Client: The target is a transcriptional regulator from Pseudomonadota, possibly just one domain: MARDTASSSIFPKRLKQARERSGLTQEQLGIRAGIDEFSASARVNQYEKGKHAPGIQTSQHLAKALHVPTSFLYEEDDLLANLIITAGRLSKEKKKALLATAETLAEAKS

The starting binder is a nanobody: EVKLVESGGGLVQPGGSLRLSCAASGFTFSSYLMGWYRQTPGKQRDLVADISRVDNIYYGDSVKGRFTISRDNTKNTVYLQMNSLKPEDTAVYYCAARGGDGGGTRYWGQGTQVTVSS

A model of the two together, with the target as the first chain:
């Protein structure tokens, strides 16, 4: 089994996790994201099964509909993905504070 | 029989406020995603805001920060508080319900006119 094929893409896993956390069906997510209402369920299902990858514009609409940064949907490292989604919930001021802390930590030892 | 009955539309001056209500019956309200759409002449219905069964909320870009959607599952009612109204908000506003289990089911209200004009 090739673990580095298209089946190893993180996007399906991240999409499904964010959708379920939001309480949305696949159809409801697709409609929010501007996908045609008559194909919304089928298209989101194909994204979640890894059978079809959305283009970047559709990915951005899905991320907006799910209230996650687009980068969350593509981040393979679970810890960094959690940082991304948590930071996405912060106010602009708190994001600035978080960034300053991260820069300090990065300079101190690496 | 499913019913969605909108109320609260009307004529208001720019900068004013209106509160729309949509009373629902004939389905398990708490399991549905509820939303508001609007339609201007010559255009398709646009999603204004919706709220999932777990109170996850979405706003269209043109209304974010000015409109607030909420639901009261004990009254089977969804609301749209519209503040800082602009002439561009003039439209017929429709309540919509989309089912949970099985998906695909969509119900529409009759629509209520909102007009923002001096």
């Amino acid at each position: 089994m090739a673990r580095d094929t298209a089946s190893s893409s993180i996007f399906p896993k991240r999409l499904k996790q964010a959708r379920e956390r939001s309480g949305l069906t696949q159809e409801q997510l697709g409609i929010r994201a501007g996908i045609d209402e008559f194909s919304a369920s089928a298209r989101v299902n194909q994204y979640e099964k890894g059978k079809h990858a959305p283009g970047i514009q559709t990915s951005q609409h899905l991320a907006k509909a799910l209230h996650v940064p687009t980068s969350f949907l593509y981040e393979e490292d679970d810890l960094l993905a959690n940082l991304i989604i948590t930071a996405g919930r912060l106010s602009k001021e708190k994001k600035k504070a978080l960034l300053a802390t991260a820069e300090t930590l990065a300079e101190a030892k690496s | 029989e499913v019913k969605l009955v909108e109320s609260g539309g009307g004529l208001v001056q720019p900068g004013g406020s209106l509160r729309l209500s949509c009373a629902a019956s004939g389905f398990t309200f708490s399991s549905y995603l509820m939303g508001w759409y609007r339609q201007t002449p010559g255009k398709q219905r646009d999603l204004v805001a919706d709220i999932s069964r777990v109170d996850n909320i979405y706003y269209g870009d043109s209304v974010k920060g000015r409109f607030t959607i909420s639901r009261d599952n004990t009254k089977n009612t969804v609301y749209l508080q519209m503040n800082s109204l602009k002439p561009e908000d003039t439209a017929v506003y429709y309540c919509a319900a989309r089912g949970g289990d099985g998906g695909g089911t969509r119900y529409w209200g009759q629509g209520t006119q909102v007009t923002v004009s001096s």

Where do they meet?

Consultant: On the target's helices and loops around Ser22 to Glu37, and at Lys64 to His67. The binder's CDR2 gathers around target Arg32, CDR1 lies against Gln28, and CDR3 reaches Glu27 and Glu37. Numbering is sequential along each chain, with no antibody scheme. Every structure and binding change here is a computed prediction, not an observation.

Client: Can the R98K variant out-bind the start, our first template?

Consultant: No, it is predicted to fall far short. In CDR3, Arg98 makes a salt bridge to the target's Glu27, rests on Ile31 and hydrogen-bonds to Gln28 through its backbone. Lysine gives no reliable pose, so positive charge alone seems insufficient.

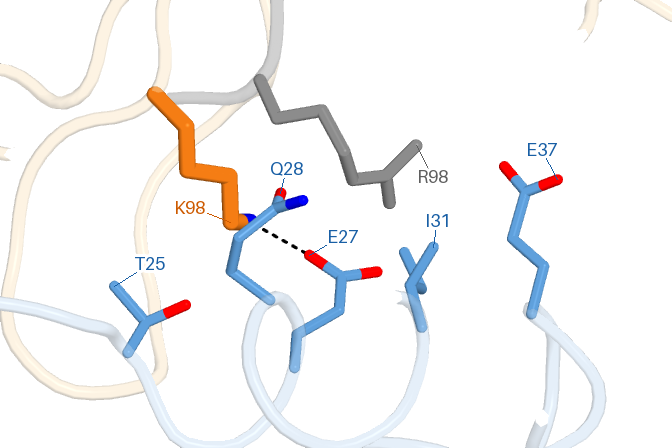
R98K, with the old side chain gray, the new one orange, and target residues including Glu27, Gln28 and Ile31 blue. Each close-up shows one of several predicted models, with close polar atoms joined by dashes; the text counts only contacts that most of the models share.

Client: Is it true that L33F with D50K would leave binding unaffected?

Consultant: No, predicted binding drops sharply, with no dependable pose. Leu33 in CDR1 lies against target Gln28, and Asp50 in CDR2 pairs with target Arg32. Lysine could repel that arginine and phenylalanine could crowd the site, but this round cannot separate them.

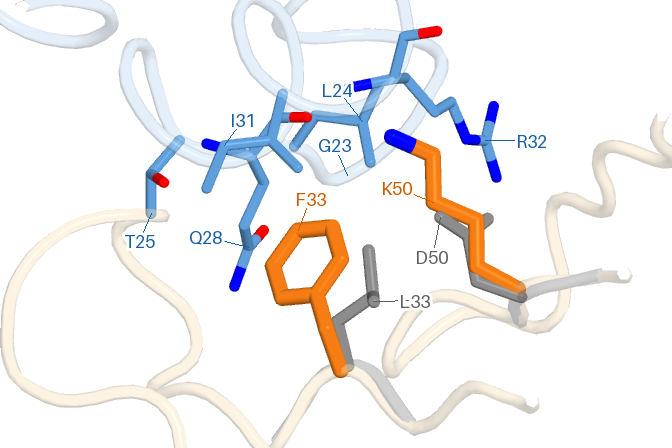
L33F and D50K overlaid on the template's pose, near target Gln28 and Arg32.

Client: Tell me whether R98A affects binding.

Consultant: It seems to: modelled binding improves, and this becomes the template. Ala98 gives up the target's Glu27 and Ile31 but keeps the backbone bond to Gln28. Since lysine fares badly and alanine beats arginine, a small side chain may let the loop settle more easily.

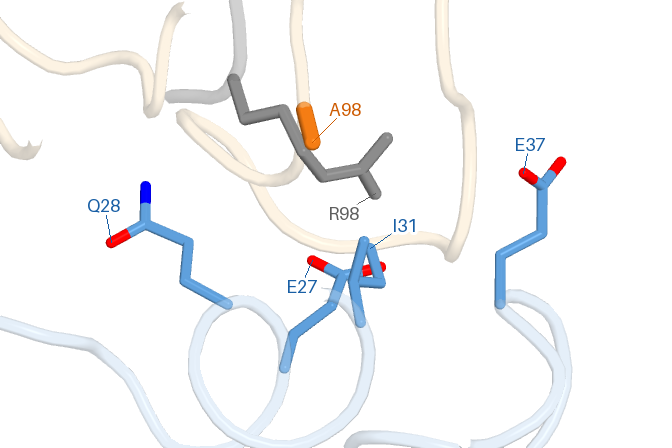
R98A beside target Glu27, Gln28 and Ile31.

Client: Can S52T with N56T out-bind the template?

Consultant: No, the pair falls far short in the prediction. In CDR2, Ser52 hydrogen-bonds to the backbone of target Ser22, while Asn56 touches that serine and bonds to target Arg32. The variant cannot be placed reliably. Threonine may lack asparagine's reach, though neither swap is isolated.

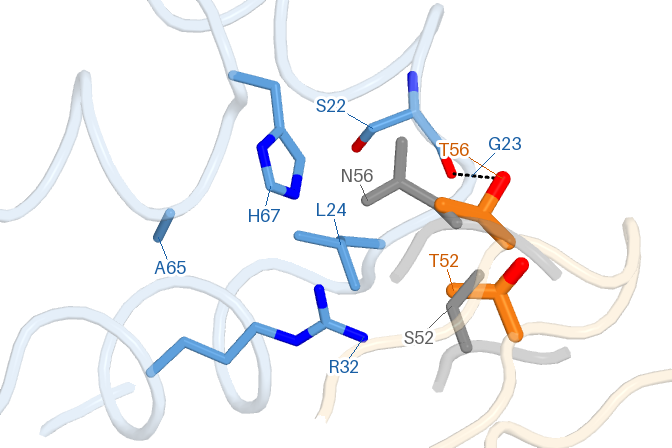
S52T and N56T near target Ser22 and Arg32.

Client: Would G104W leave binding unaffected?

Consultant: No, binding is expected to drop steeply. Gly104 in CDR3 makes a backbone hydrogen bond to target Glu27, and tryptophan leaves no convincing pose. The loop may need glycine's small size or flexibility.

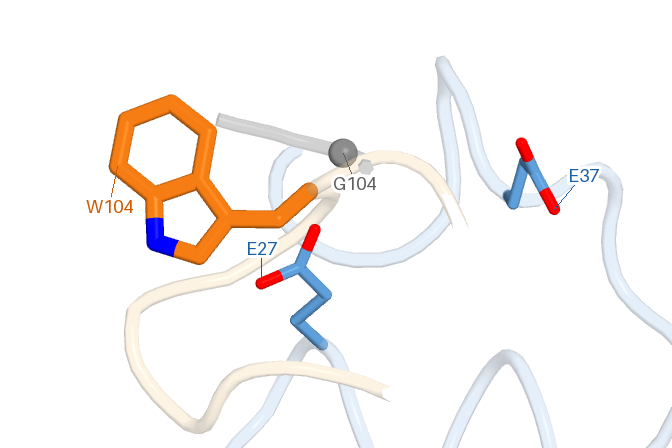
G104W overlaid on the template's pose, near target Glu27 and Glu37.

Client: Does D50Q affect binding?

Consultant: It seems to: predicted binding weakens greatly. Binder Asp50 lies against target Arg32 and forms a salt bridge with it. Glutamine, longer and neutral, yields no trustworthy pose, suggesting that a short, negative side chain matters here.

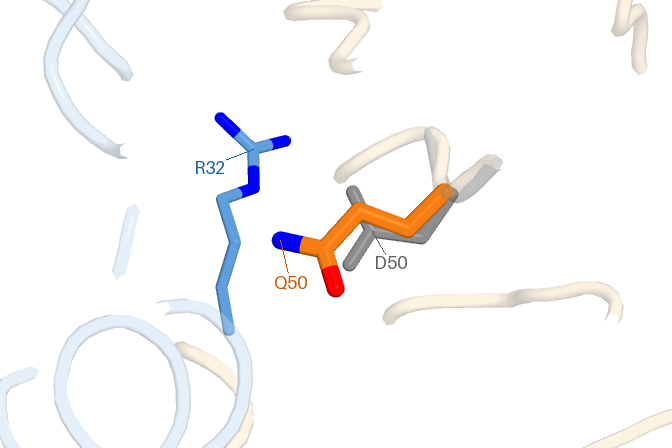
D50Q overlaid on the template's pose, beside target Arg32.

Client: Can G104Y beat the template?

Consultant: No, its computed binding falls short. Where Gly104 has a backbone bond to the target's Glu27, tyrosine only grazes Glu27 and Ser41. The ring apparently finds too little surface to repay that loss.

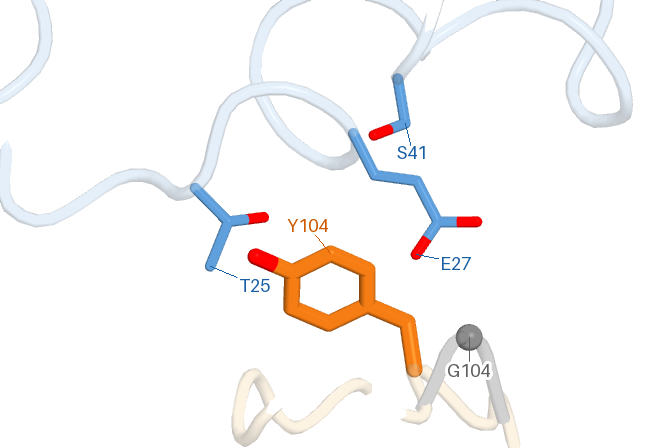
G104Y near target Glu27 and Ser41, with the template overlaid on the variant's pose.

Client: Is it true that G104V with R106N would make no difference?

Consultant: No, predicted binding drops heavily, and the pose is uncertain. In the template, these CDR3 positions supply the backbone bond to target Glu27 and a salt bridge from Arg106 to target Glu37. Valine may stiffen the loop, and asparagine removes the charge; either could contribute.

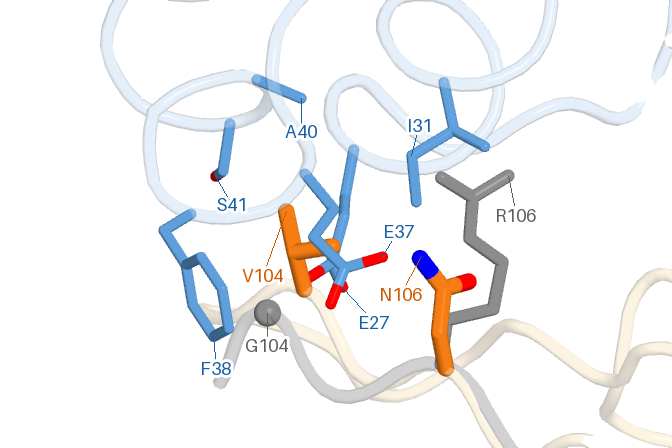
G104V and R106N overlaid on the template's pose, near target Glu27, Ile31 and Glu37.

Client: Tell me whether R106L alone affects binding.

Consultant: It seems to: modelled binding weakens. Leucine loses the salt bridge and merely brushes the target's Ile31 and Glu37. A positive side chain probably suits this acidic edge better than a greasy one.

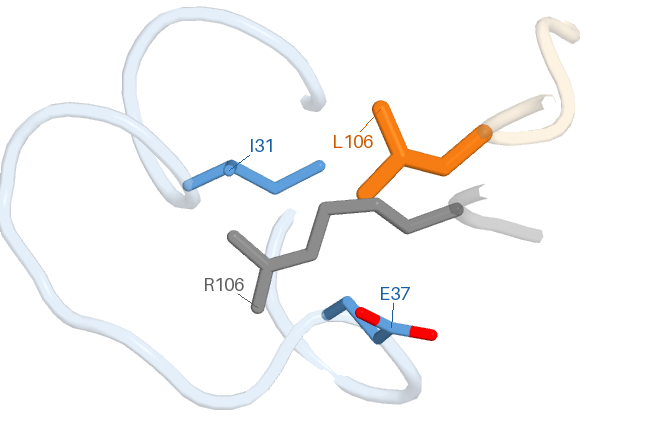
R106L beside target Ile31 and Glu37.

Client: Can L33I out-bind the template, which still carries only R98A?

Consultant: Yes, it is predicted to, and the swap is kept. Leu33 contacts the target's Gln28, whereas Ile33 also reaches Leu24 and Thr25, so branching nearer the backbone seems to fit better. Binder Tyr37 and Asp50 gain hydrogen bonds to target Gln28, and binder Leu47 meets target Ile31. In exchange, binder Tyr58, Gly104 and Arg106 lose their respective contacts with target Lys64, Glu27 and Glu37.

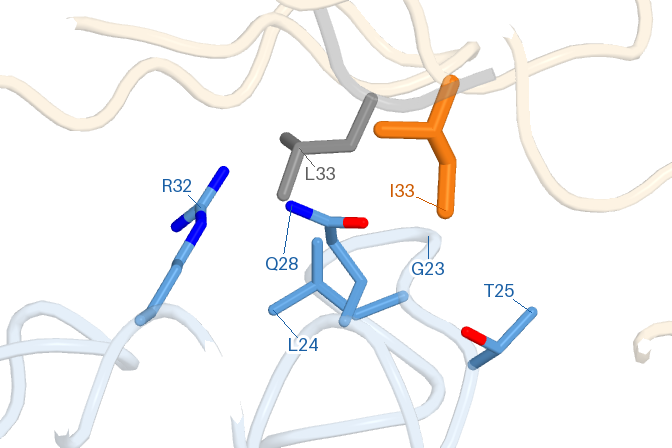
L33I among target Leu24, Thr25 and Gln28.

Client: Would V54S leave binding as it is?

Consultant: No, computed binding drops a long way. Val54 in CDR2 rests against target Ser22, and with serine no clear pose emerges. The smaller, polar side chain probably cannot supply the same packing.

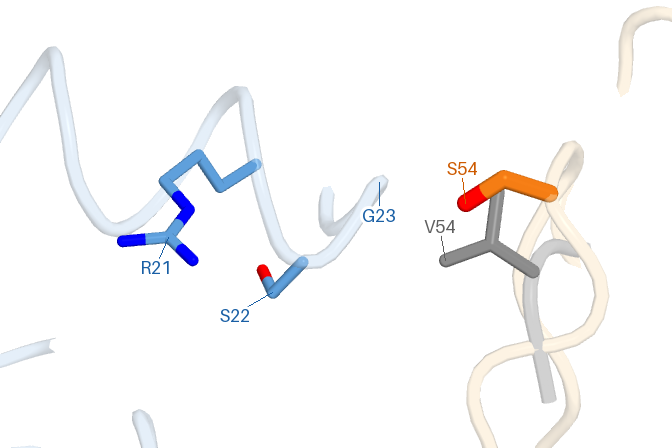
V54S near target Arg21, Ser22 and Gly23.

Client: Does Y58V change how the binder binds?

Consultant: It seems to: predicted binding weakens severely. Tyr58 in CDR2 covers the target's Arg32 and Ala65 and hydrogen-bonds to that arginine's backbone. Valine has neither the ring nor the hydroxyl, which may explain why it gives no reliable pose.

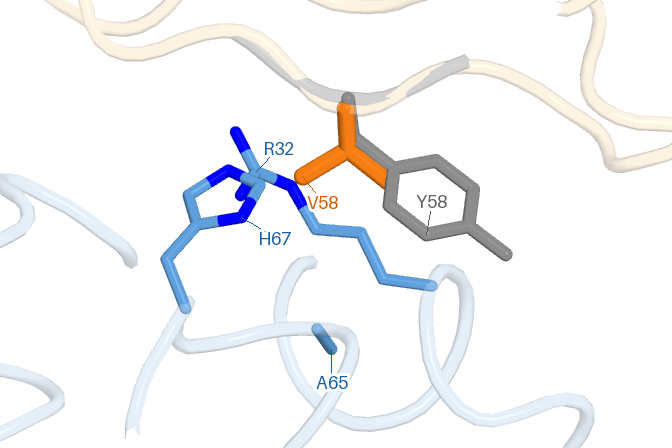
Y58V overlaid on the template's pose, near target Arg32, Ala65 and His67.

Client: Can S52T with R53K out-bind the template?

Consultant: Yes, by prediction it can, and both CDR2 swaps are carried forward. Thr52 keeps serine's bond to the target's Ser22 backbone and its contact with Gly23, and adds packing against Ser22 and Leu24. Lys53 loses arginine's bond to the target's Gly23 backbone and finds no lasting partner. Threonine's extra methyl may help, but neither swap can take sole credit. The result also points to N56T as the likelier problem in the earlier pair, although the template differs.

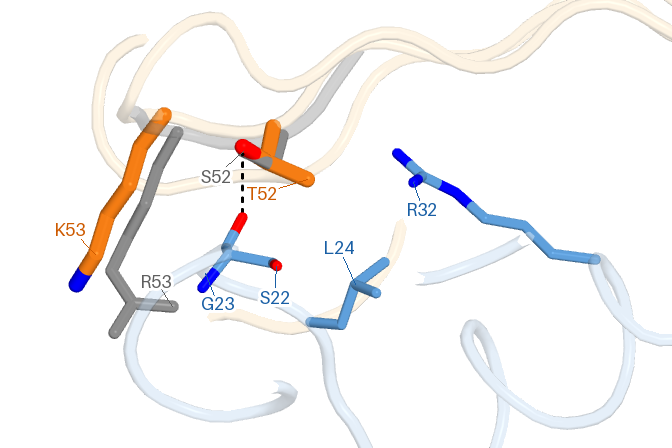
S52T and R53K beside target Ser22, Gly23 and Leu24.

Client: Is it true that I57L would leave binding unaffected?

Consultant: Yes, predicted binding is essentially unchanged, and the template keeps Ile57. This CDR2 position bonds to target His67 through its backbone, which either residue can do. Binder Asp50 and Tyr58 lose packing against target Arg32 and Ala65 respectively, at no evident cost.

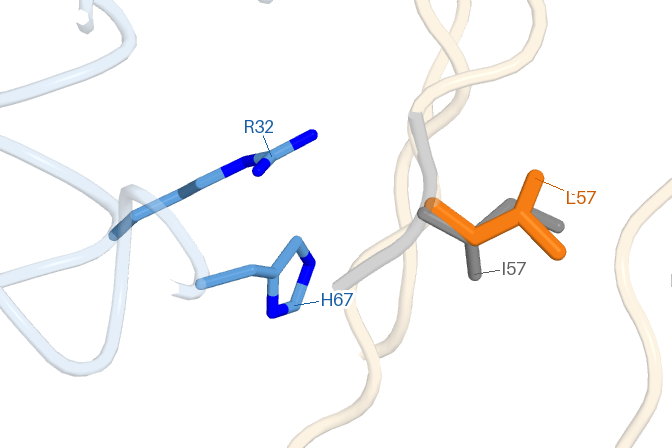
I57L near target Arg32 and His67.

Client: Tell me whether G99R affects binding.

Consultant: It seems to: computed binding weakens. Glycine and arginine at this CDR3 position both only skim target Thr25, so the contacts do not explain the loss.

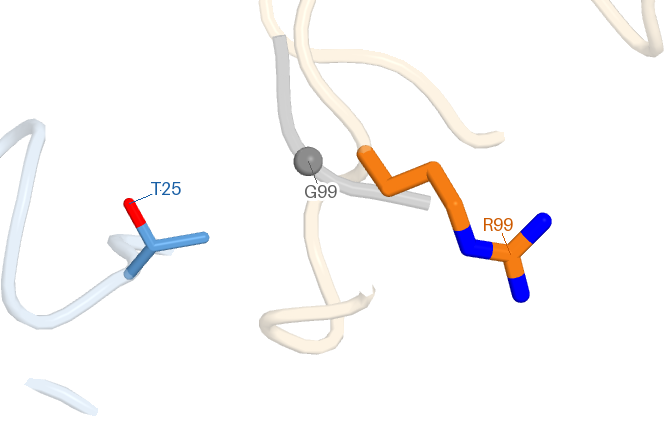
G99R beside target Thr25.

Client: Can I33F beat the template?

Consultant: No, it is expected to fall far short. Ile33 fits against the target's Leu24 and Gln28, while phenylalanine gives no credible pose. The ring is probably too bulky, so it may also have hurt when paired with D50K.

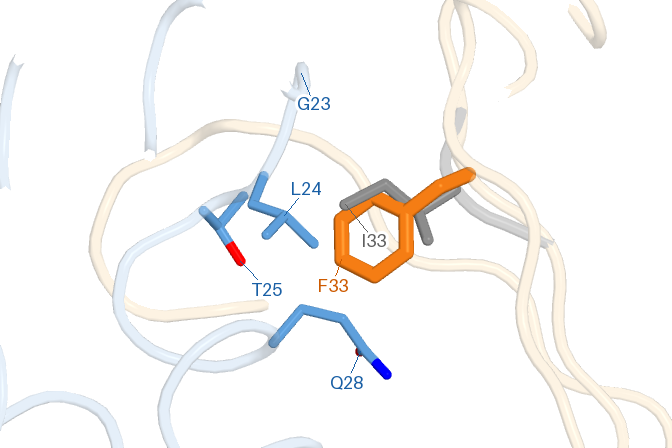
I33F overlaid on the template's pose, near target Leu24, Thr25 and Gln28.

Client: Which design ranks highest overall?

Consultant: The one with L33I, S52T, R53K and R98A, predicted to bind far better than the start: EVKLVESGGGLVQPGGSLRLSCAASGFTFSSYIMGWYRQTPGKQRDLVADITKVDNIYYGDSVKGRFTISRDNTKNTVYLQMNSLKPEDTAVYYCAAAGGDGGGTRYWGQGTQVTVSS

Its interface is modelled with confidence. Binder Arg106 now pairs with target Glu27 and hydrogen-bonds to target Gln28, while framework Arg45 forms the salt bridge to target Glu37.

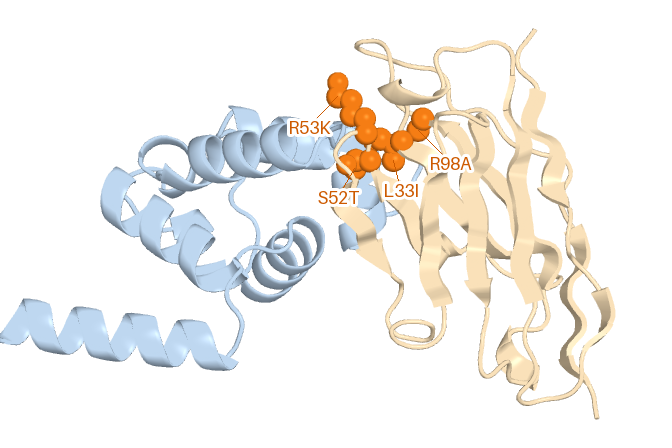
The whole final complex, with the target pale blue, the binder pale orange and side chains that differ from the start as orange spheres.

Client: So what does this target want from a binder?

Consultant: The predictions favor surrounding the target's Arg32 with a short acid at binder position 50, tyrosine at 58 and probably asparagine at 56, backed by Leu47. Along the target's Ser22 to Gln28, they favor compact, branched binder side chains: Ile33, Val54 and, at least alongside Lys53, Thr52. Binder Tyr37 and Asp50 supply hydrogen bonds to target Gln28.

At the edges, the modelled charges are complementary, with binder Arg106 and Arg45 facing the target's glutamates and binder Asp61 facing its Lys64. Position 57 binds through its backbone and accepts isoleucine or leucine. CDR3 does best with alanine at 98 and glycine at 99 and 104.

The predictions argue against phenylalanine at 33, removing the charge at 50 or 106, serine at 54, valine at 58, and bulk at 98, 99 or 104.